The target is a cupin domain-containing protein from Actinomycetota. Its binding site is a pocket of strands and loops lined with histidines, glutamates and aromatic residues, beside a hydrophobic patch bordered by arginines. The binder is a 73-residue, three-helix minibinder.

Target sequence: MPEARLENGIPRTAGWFVVNARDAPWMHNDMRSLCRFGGEGEAHFDDLGIGLYWIQPGKPMAMYHHEAGQEDFLVLRGRCLLVVEGQERLLETWDLFHSPPRTPHTILATGDQPALILAVGARKEKGSVRYPADETARRHGAGVDRDTASPDDAYARFGPPQAGPAPDIFRTS

Starting binder sequence: GNEETRKELKELLKELGKIYFAQGPSGGDPDTLKDKAERLFKQFEKLYKEYKNNPELAEILQQVKDFVRFIFI

Folding the sequences together gives this model.
Amino acid sequence: MPEARLENGIPRTAGWFVVNARDAPWMHNDMRSLCRFGGEGEAHFDDLGIGLYWIQPGKPMAMYHHEAGQEDFLVLRGRCLLVVEGQERLLETWDLFHSPPRTPHTILATGDQPALILAVGARKEKGSVRYPADETARRHGAGVDRDTASPDDAYARFGPPQAGPAPDIFRTS
Amino acid sequence: GNEETRKELKELLKELGKIYFAQGPSGGDPDTLKDKAERLFKQFEKLYKEYKNNPELAEILQQVKDFVRFIFI
Repeated sequence: MPEARLENGIPRTAGWFVVNARDAPWMHNDMRSLCRFGGEGEAHFDDLGIGLYWIQPGKPMAMYHHEAGQEDFLVLRGRCLLVVEGQERLLETWDLFHSPPRTPHTILATGDQPALILAVGARKEKGSVRYPADETARRHGAGVDRDTASPDDAYARFGPPQAGPAPDIFRTS
Repeated sequence: GNEETRKELKELLKELGKIYFAQGPSGGDPDTLKDKAERLFKQFEKLYKEYKNNPELAEILQQVKDFVRFIFI
């Protein structure tokens, strides 16, 4: 397998590659900063997605949802609150949350510092996302008011993300 | 005029943002979202071609251009 060609941290051809998160593309808004690894077309990751979520204090990494593919989350830094099946569970650094297929969940950063999460998901079924209404998720500002399958509805209240540099934690001191 | 074009570009950025935020690690669907994204890209290409030399729109044009590069990673 040849080495992929990278352009600004994004693979443009099929192949193997190494990229440091500080050199990868980051997108930011007031909820979180997100880095997804991979590219488009022949450089697309067909089997799984993988990314880093830098979540602002009190904010969710995503709206409460479930999908057909399993998702796994490792807390790399900070403290979080997991909302899963309408239940709450505190997470600390190095906790792994395993989300089986069709398990409704989200994670919020808690305390006064951002949290860092490595997220991995199986890319099993296209268009499988569902956003169930849930009282617990809504109390934390991370849930829809009514059941929807529409990401447009679920994320309507968030502003557009902007490209920018990796968060300072990734730029070594 | 420029104000109408700026509003159209902001709405385009908002629609692209909805696609971006819908993509979780397991929920990425480049084929299903591709048709919607292609319509938005064609709309942006038309606006970019017409206004790329307009300094009053340069910032919003650059924001949309940057975002288009990241939408399906």

All structures and binding effects here come from computation, and only experiments could confirm them. Each mutant is made from, and compared with, the best design so far, called the working design.

## Mutant 1: the C-terminus

What happens with Phe72 to Thr and Ile73 to Val? Binder Phe72 rests against target Glu40, and Ile73 against target Ile10, Pro25, Arg36 and Gly38.

Predicted binding is about the same, so the working design stays. Thr72 only grazes Glu40, and Val73 settles on target Gly39. Neither larger side chain seems essential in this pose.

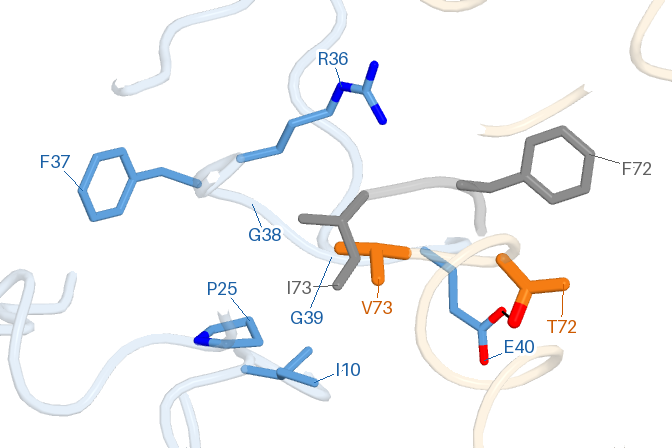
Ile73 to Val and Phe72 to Thr, with old side chains in gray, new ones in orange, and target residues including Ile10, Gly39 and Glu40 in blue. Each close-up shows one of several predicted models, with close polar atoms joined by dashes; some don't hold up in repeat predictions, and the text doesn't count them.

## Mutant 2: positions 17 and 25

Binder Gly17, in helix 1, hardly reaches target Pro161. Binder Pro25, in the following loop, lies against target Glu71 and Ala119 through Gly121, with backbone hydrogen bonds to Gly49 and Arg123. What do Gly17 to Asn and Pro25 to Asp do?

The mutant is predicted to bind far better and becomes the working design. The pose shifts: Asp25 hydrogen-bonds to target His65 and His105, contacts Met61, Glu71 and Phe73, and bonds through its backbone to Tyr53 and Glu67. Asn17 meets target Pro160. Binder Lys18 gains a salt bridge with target Asp152, while binder Tyr20 and Gln23 hydrogen-bond to target Arg32 and Arg36, respectively.

A short carboxylate plausibly suits the histidines well enough to offset repulsion from Glu67 and Glu71, though neither replacement is tested alone.

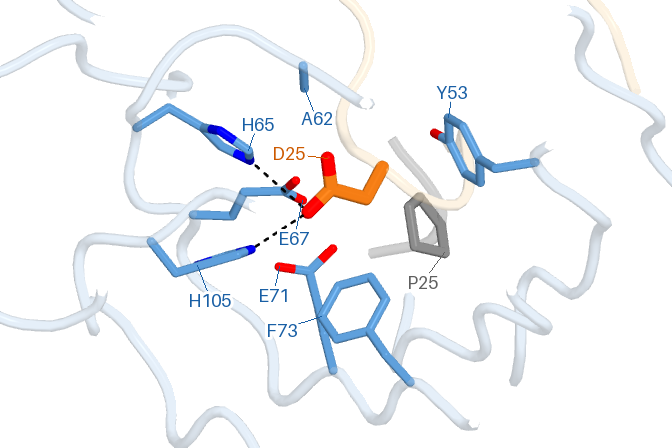
Pro25 to Asp among target Tyr53, His65, Glu67, Glu71 and His105.

## Mutant 3: position 67

In helix 3, binder Phe67 touches target Met27 and Pro161. How does Phe67 to Ile fare?

The modelled interface improves, and the replacement is carried forward. Ile67 keeps only the Met27 contact, while binder Asn17 moves from target Pro160 to Pro161. A smaller hydrophobic side chain may let the neighboring helix settle more comfortably.

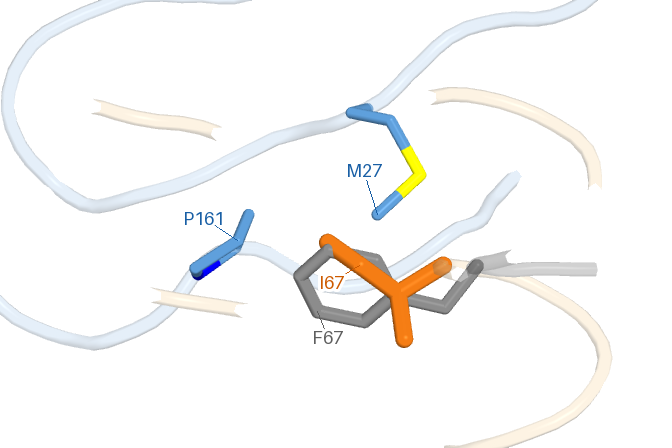
Phe67 to Ile beside target Met27 and Pro161.

## Mutant 4: positions 23 and 66

What follows from Gln23 to Leu with Asp66 to Leu? Binder Gln23, in helix 1, hydrogen-bonds to target Arg36, and Asp66, in helix 3, touches target Ala163.

The modelled interaction gets much weaker, and neither replacement is kept. Leu66 still touches Ala163, but Leu23 finds no lasting partner. Binder Asp25 trades its bonds to target Tyr53 and His65 for one to Tyr131. Leucine's side chain cannot hydrogen-bond, so losing the Arg36 link may unsettle the loop, although Leu66 could contribute.

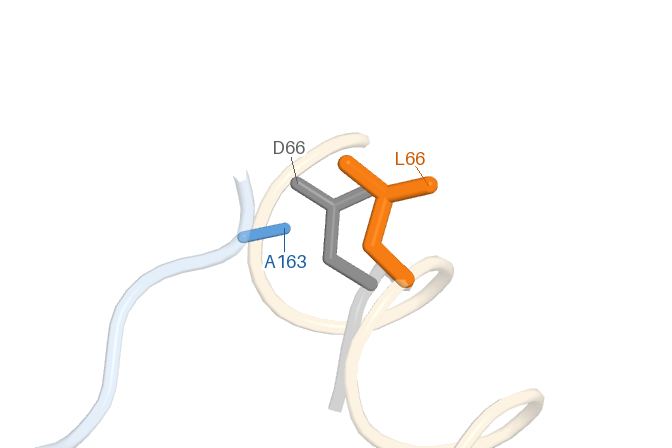
Asp66 to Leu next to target Ala163.

## Mutant 5: position 23

What if the binder's Gln23, partner of target Arg36, changes alone, as Gln23 to Trp?

This mutant underperforms in silico and is set aside. Trp23 only brushes Arg36, and binder Asp25 again loses its bonds to target Tyr53 and His65. The slim, polar glutamine appears to help position the loop in the pocket.

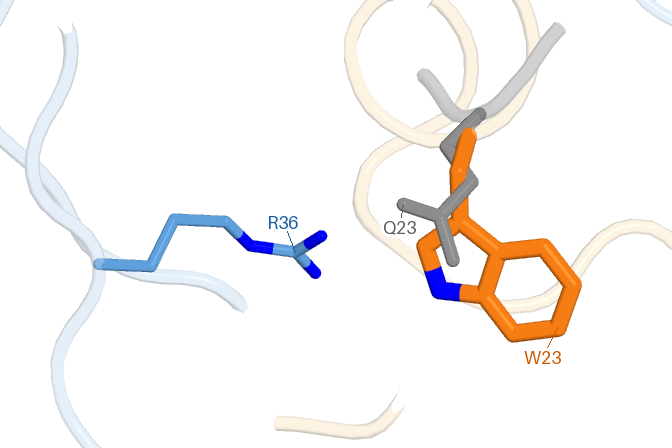
Gln23 to Trp near target Arg36.

## Mutant 6: position 26

The binder's loop residue Ser26 sits against target Gly49 and Gly121, hydrogen-bonding to the Gly121 backbone and, through its own backbone, to Arg123. What does Ser26 to Asn do?

Computed binding is essentially unchanged, and serine stays. Asn26 swaps the Gly121 bond for one to target Glu71 and also reaches Ala119 and Val120. Either small polar residue apparently finds a partner here.

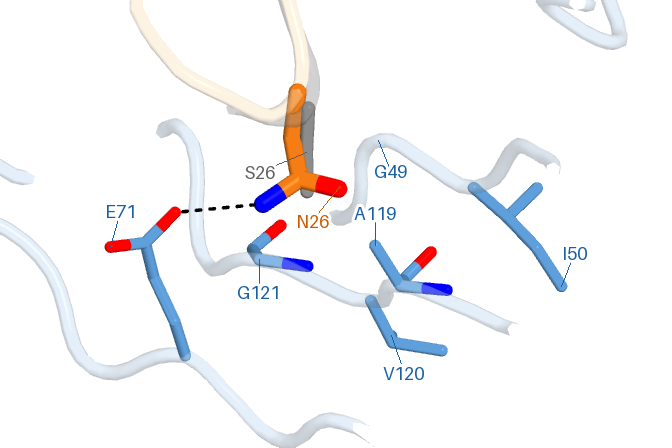
Ser26 to Asn with target Gly49, Glu71, Ala119, Val120 and Gly121.

## Mutant 7: positions 70 and 73

How do Phe70 to Ala and Ile73 to Leu perform together? Binder Phe70, in helix 3, covers target Pro25, Met27, Leu34 and Arg36. Ile73 touches target Ile10, Pro25, Arg36, Gly38 and Gly39, with backbone bonds to His44 and Arg123.

The pair is expected to hurt binding and is dropped. Ala70 reaches only Met27, and Leu73 loses Ile10, Arg36 and His44. Binder Tyr20 also lets go of target Met27, Arg32 and Leu34. Removing the ring probably leaves the hydrophobic patch underfilled, but the two effects are not separated.

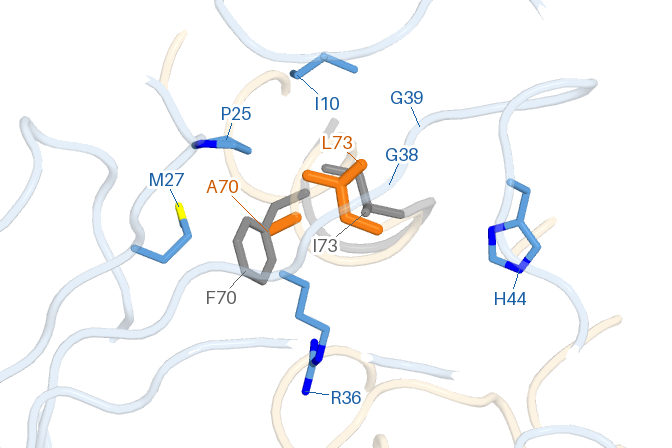
Ile73 to Leu and Phe70 to Ala against target Ile10, Pro25, Met27 and Arg36.

## Mutant 8: positions 25 and 70

Binder Asp25 engages target His65 and His105, while Phe70 covers the hydrophobic patch. What comes of Asp25 to Gln plus Phe70 to Met?

The modelled interface deteriorates, so the working design stands. In a shifted pose, Gln25 leaves the histidines for target Gly49, Ile50, Ala119 and Val120, much where the starting proline sits. Met70 touches only target Pro25. A longer, neutral amide may suit the histidines less well, and a flexible chain may cover the patch less fully than a ring.

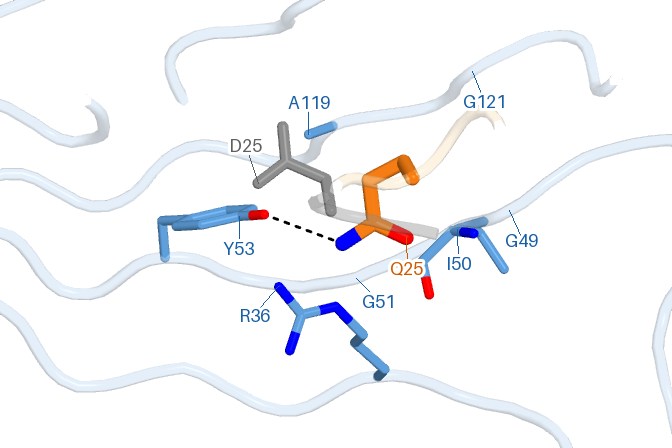
Asp25 to Gln, with the old binder laid onto the new pose, near target Gly49, Ile50, Tyr53 and Ala119.

## Mutant 9: positions 22 and 24

What is the effect of Ala22 to Tyr and Gly24 to Tyr, where helix 1 meets the loop? Binder Ala22 touches target Pro151, and Gly24 skims target Arg36, Tyr53, Glu67 and Val129.

The mutant is predicted to bind far worse and is discarded. Tyr22 keeps Pro151 and Tyr24 leans on Arg36, but the binder moves. Its Tyr20, Phe21 and Asp25 lose hydrogen bonds to target Arg32, Tyr131 and Tyr53, respectively. Added bulk, or the loss of glycine's flexibility, likely disturbs the turn into the pocket.

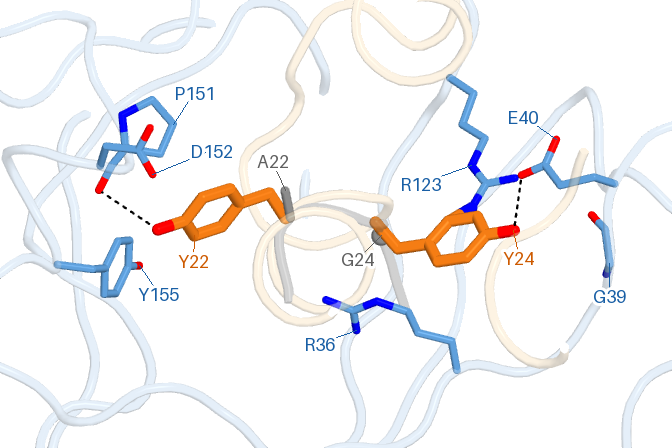
Gly24 to Tyr and Ala22 to Tyr, with the old binder laid onto the new pose, near target Arg36, Pro151 and Tyr155.

## Mutant 10: positions 20 and 23

In helix 1, binder Tyr20 lies on target Met27, Leu34 and Pro161 and hydrogen-bonds to Arg32, while Gln23 bonds to target Arg36. What about Tyr20 to Trp with Gln23 to Glu?

In silico the pair underperforms by a wide margin, and it is not adopted. Trp20 keeps the hydrophobic contacts and Glu23 forms a salt bridge with Arg36, which looks favorable. However, the Arg32 hydrogen bond disappears, as do the backbone bonds from binder Asp25 to target Tyr53 and Glu67. Attractive local contacts may come at the expense of the loop's fit.

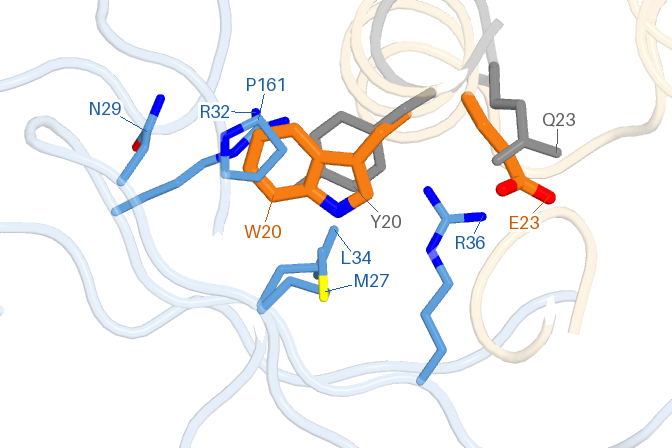
Tyr20 to Trp and Gln23 to Glu with target Met27, Arg32, Leu34 and Arg36.

## Mutant 11: positions 66 and 70

How does the binder respond to Asp66 to Glu and Phe70 to Tyr? Asp66 touches target Ala163, and Phe70 spans target Pro25, Met27, Leu34 and Arg36.

The modelled interaction gets weaker, and both old residues stay. Glu66 keeps Ala163. Tyr70 hydrogen-bonds to the Leu34 backbone instead of packing against that residue, and binder Ser26 loses its bond to target Arg123. The patch may prefer a wholly nonpolar ring, though these contacts do not clearly explain the result.

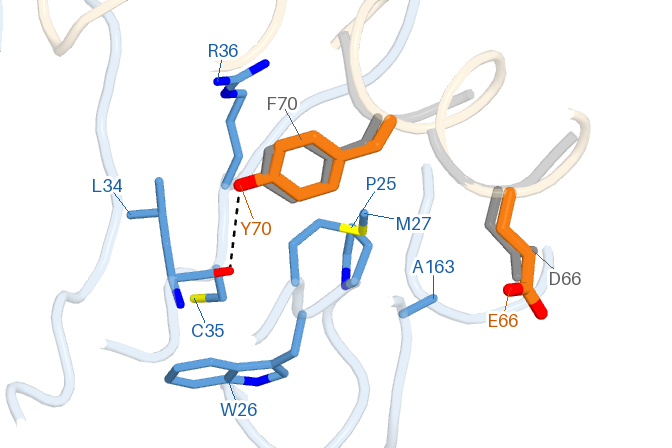
Phe70 to Tyr and Asp66 to Glu beside target Met27, Leu34, Arg36 and Ala163.

## Mutant 12: positions 70 and 71

Binder Phe70 sits on the hydrophobic patch, whereas its neighbor Ile71 scarcely meets target Arg36. Where do Phe70 to Lys and Ile71 to Leu lead?

They are expected to hurt binding severely and are left out. Lys70 touches only target Ile10 and Pro25, and Leu71 grazes target Glu40. The pose changes, breaking the bonds from binder Lys18 and Tyr20 to target Asp152 and Arg32. A positive charge is probably ill suited to a greasy surface beside Arg36, although Leu71 may share the blame.

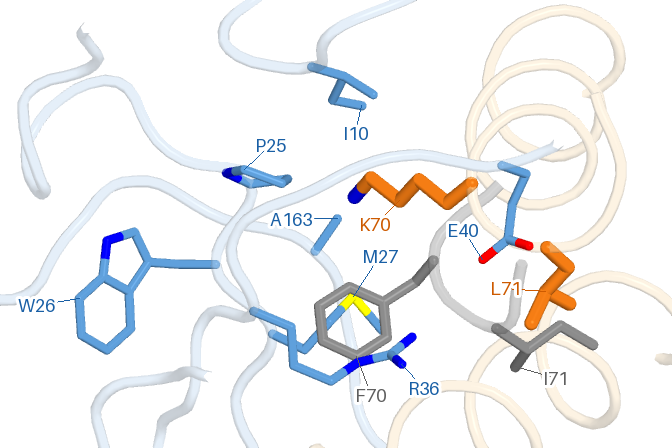
Phe70 to Lys and Ile71 to Leu near target Ile10, Pro25, Arg36 and Glu40.

## Mutant 13: positions 29 and 41

What results from Asp29 to Leu with Phe41 to Arg? The binder's loop residue Asp29 lightly brushes target Lys126, Gly127 and Ser128, and Phe41, in helix 2, has no consistent target contact.

The modelled interaction gets stronger, and both replacements join the working design. Arg41 forms a salt bridge with target Glu40. Leu29 has no stable partner, yet binder Gln23, Gly27 and Pro30 now engage target Lys126. The gain could reflect the charge pair, a resettled loop, or both.

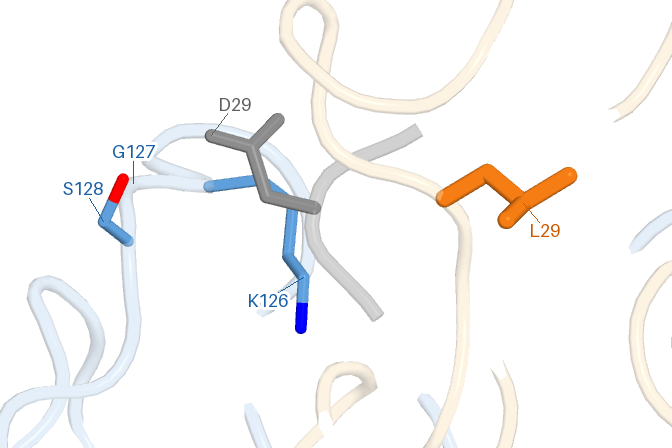
Asp29 to Leu near target Lys126, Gly127 and Ser128.

## Mutant 14: position 32

Binder Thr32, in helix 2, makes marginal contact with target Ser128. What happens with Thr32 to Lys?

The mutant performs about equally in silico, and threonine remains. Lys32 hydrogen-bonds to Ser128, but that bond may only just repay the cost of restraining a flexible, well-hydrated side chain.

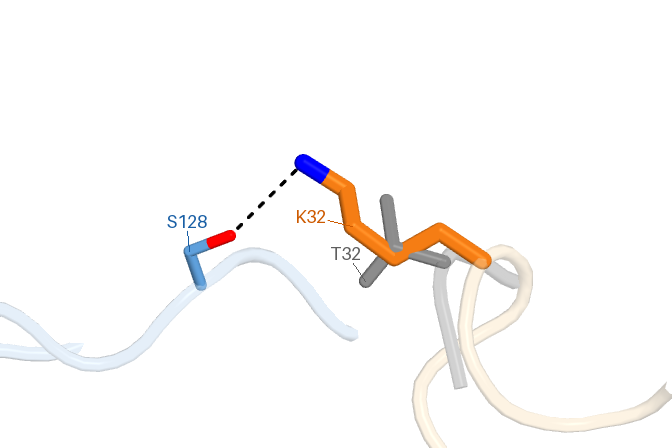
Thr32 to Lys beside target Ser128.

## Mutant 15: position 20

How does Tyr20 to Arg fare? The binder's tyrosine rests on target Met27, Leu34 and Pro161 and hydrogen-bonds to Arg32.

The modelled interface deteriorates sharply, and tyrosine is retained. Arg20 loses those contacts and puts a positive charge near Arg32, while binder Phe70 loses its backbone bond to target Arg36. Repulsion and lost packing are the likely causes. Like tryptophan, arginine fails to reproduce the Arg32 hydrogen bond.

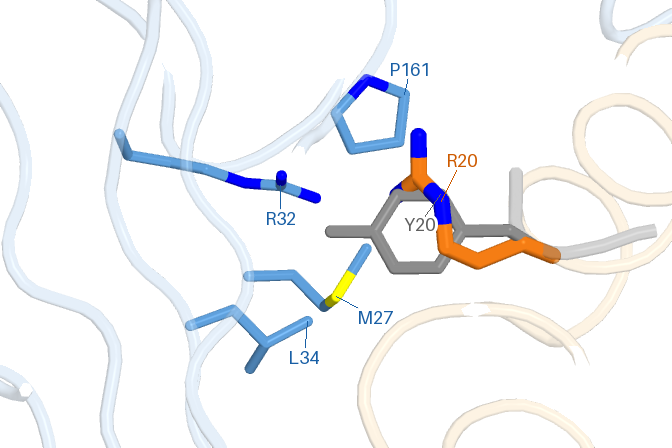
Tyr20 to Arg among target Met27, Arg32, Leu34 and Pro161.

## What the target favors

The best design overall is mutant 13, which is predicted to bind far better than the start and has a confidently modelled interface. It carries Gly17 to Asn, Pro25 to Asp, Asp29 to Leu, Phe41 to Arg and Phe67 to Ile.

Final binder sequence: GNEETRKELKELLKELNKIYFAQGDSGGLPDTLKDKAERLRKQFEKLYKEYKNNPELAEILQQVKDIVRFIFI

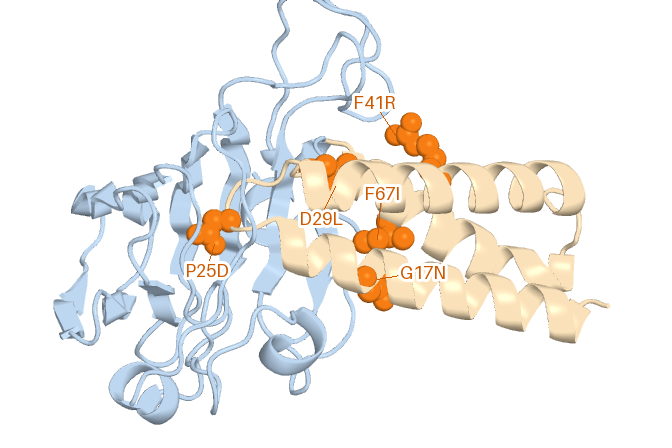
The whole final complex, with the target in pale blue, the binder in pale orange, and side chains that differ from the start as orange spheres.

The predictions favor a binder that places a short acidic side chain, Asp25, against target His65 and His105. Around it they favor a neutral amide at binder position 23 for target Arg36, small residues at 22 and 24, and serine or asparagine at 26.

On the hydrophobic patch around target Met27 and Leu34, they favor tyrosine at binder position 20, which also bonds to target Arg32, along with phenylalanine at 70 and isoleucine at 67. At the edges, binder Lys18 and Arg41 complement target Asp152 and Glu40. The preferences at 20, 23 and 67 have support from single replacements, whereas those at 22, 24, 25, 41 and 70 are inferred from pairs.

The predictions disfavor bulk at the turn into the pocket, positive charge on the patch beside the target's arginines, and smaller or more polar substitutes for binder Phe70. An added hydrogen bond or salt bridge is not expected to help if it comes with a poorer fit of the loop in the pocket.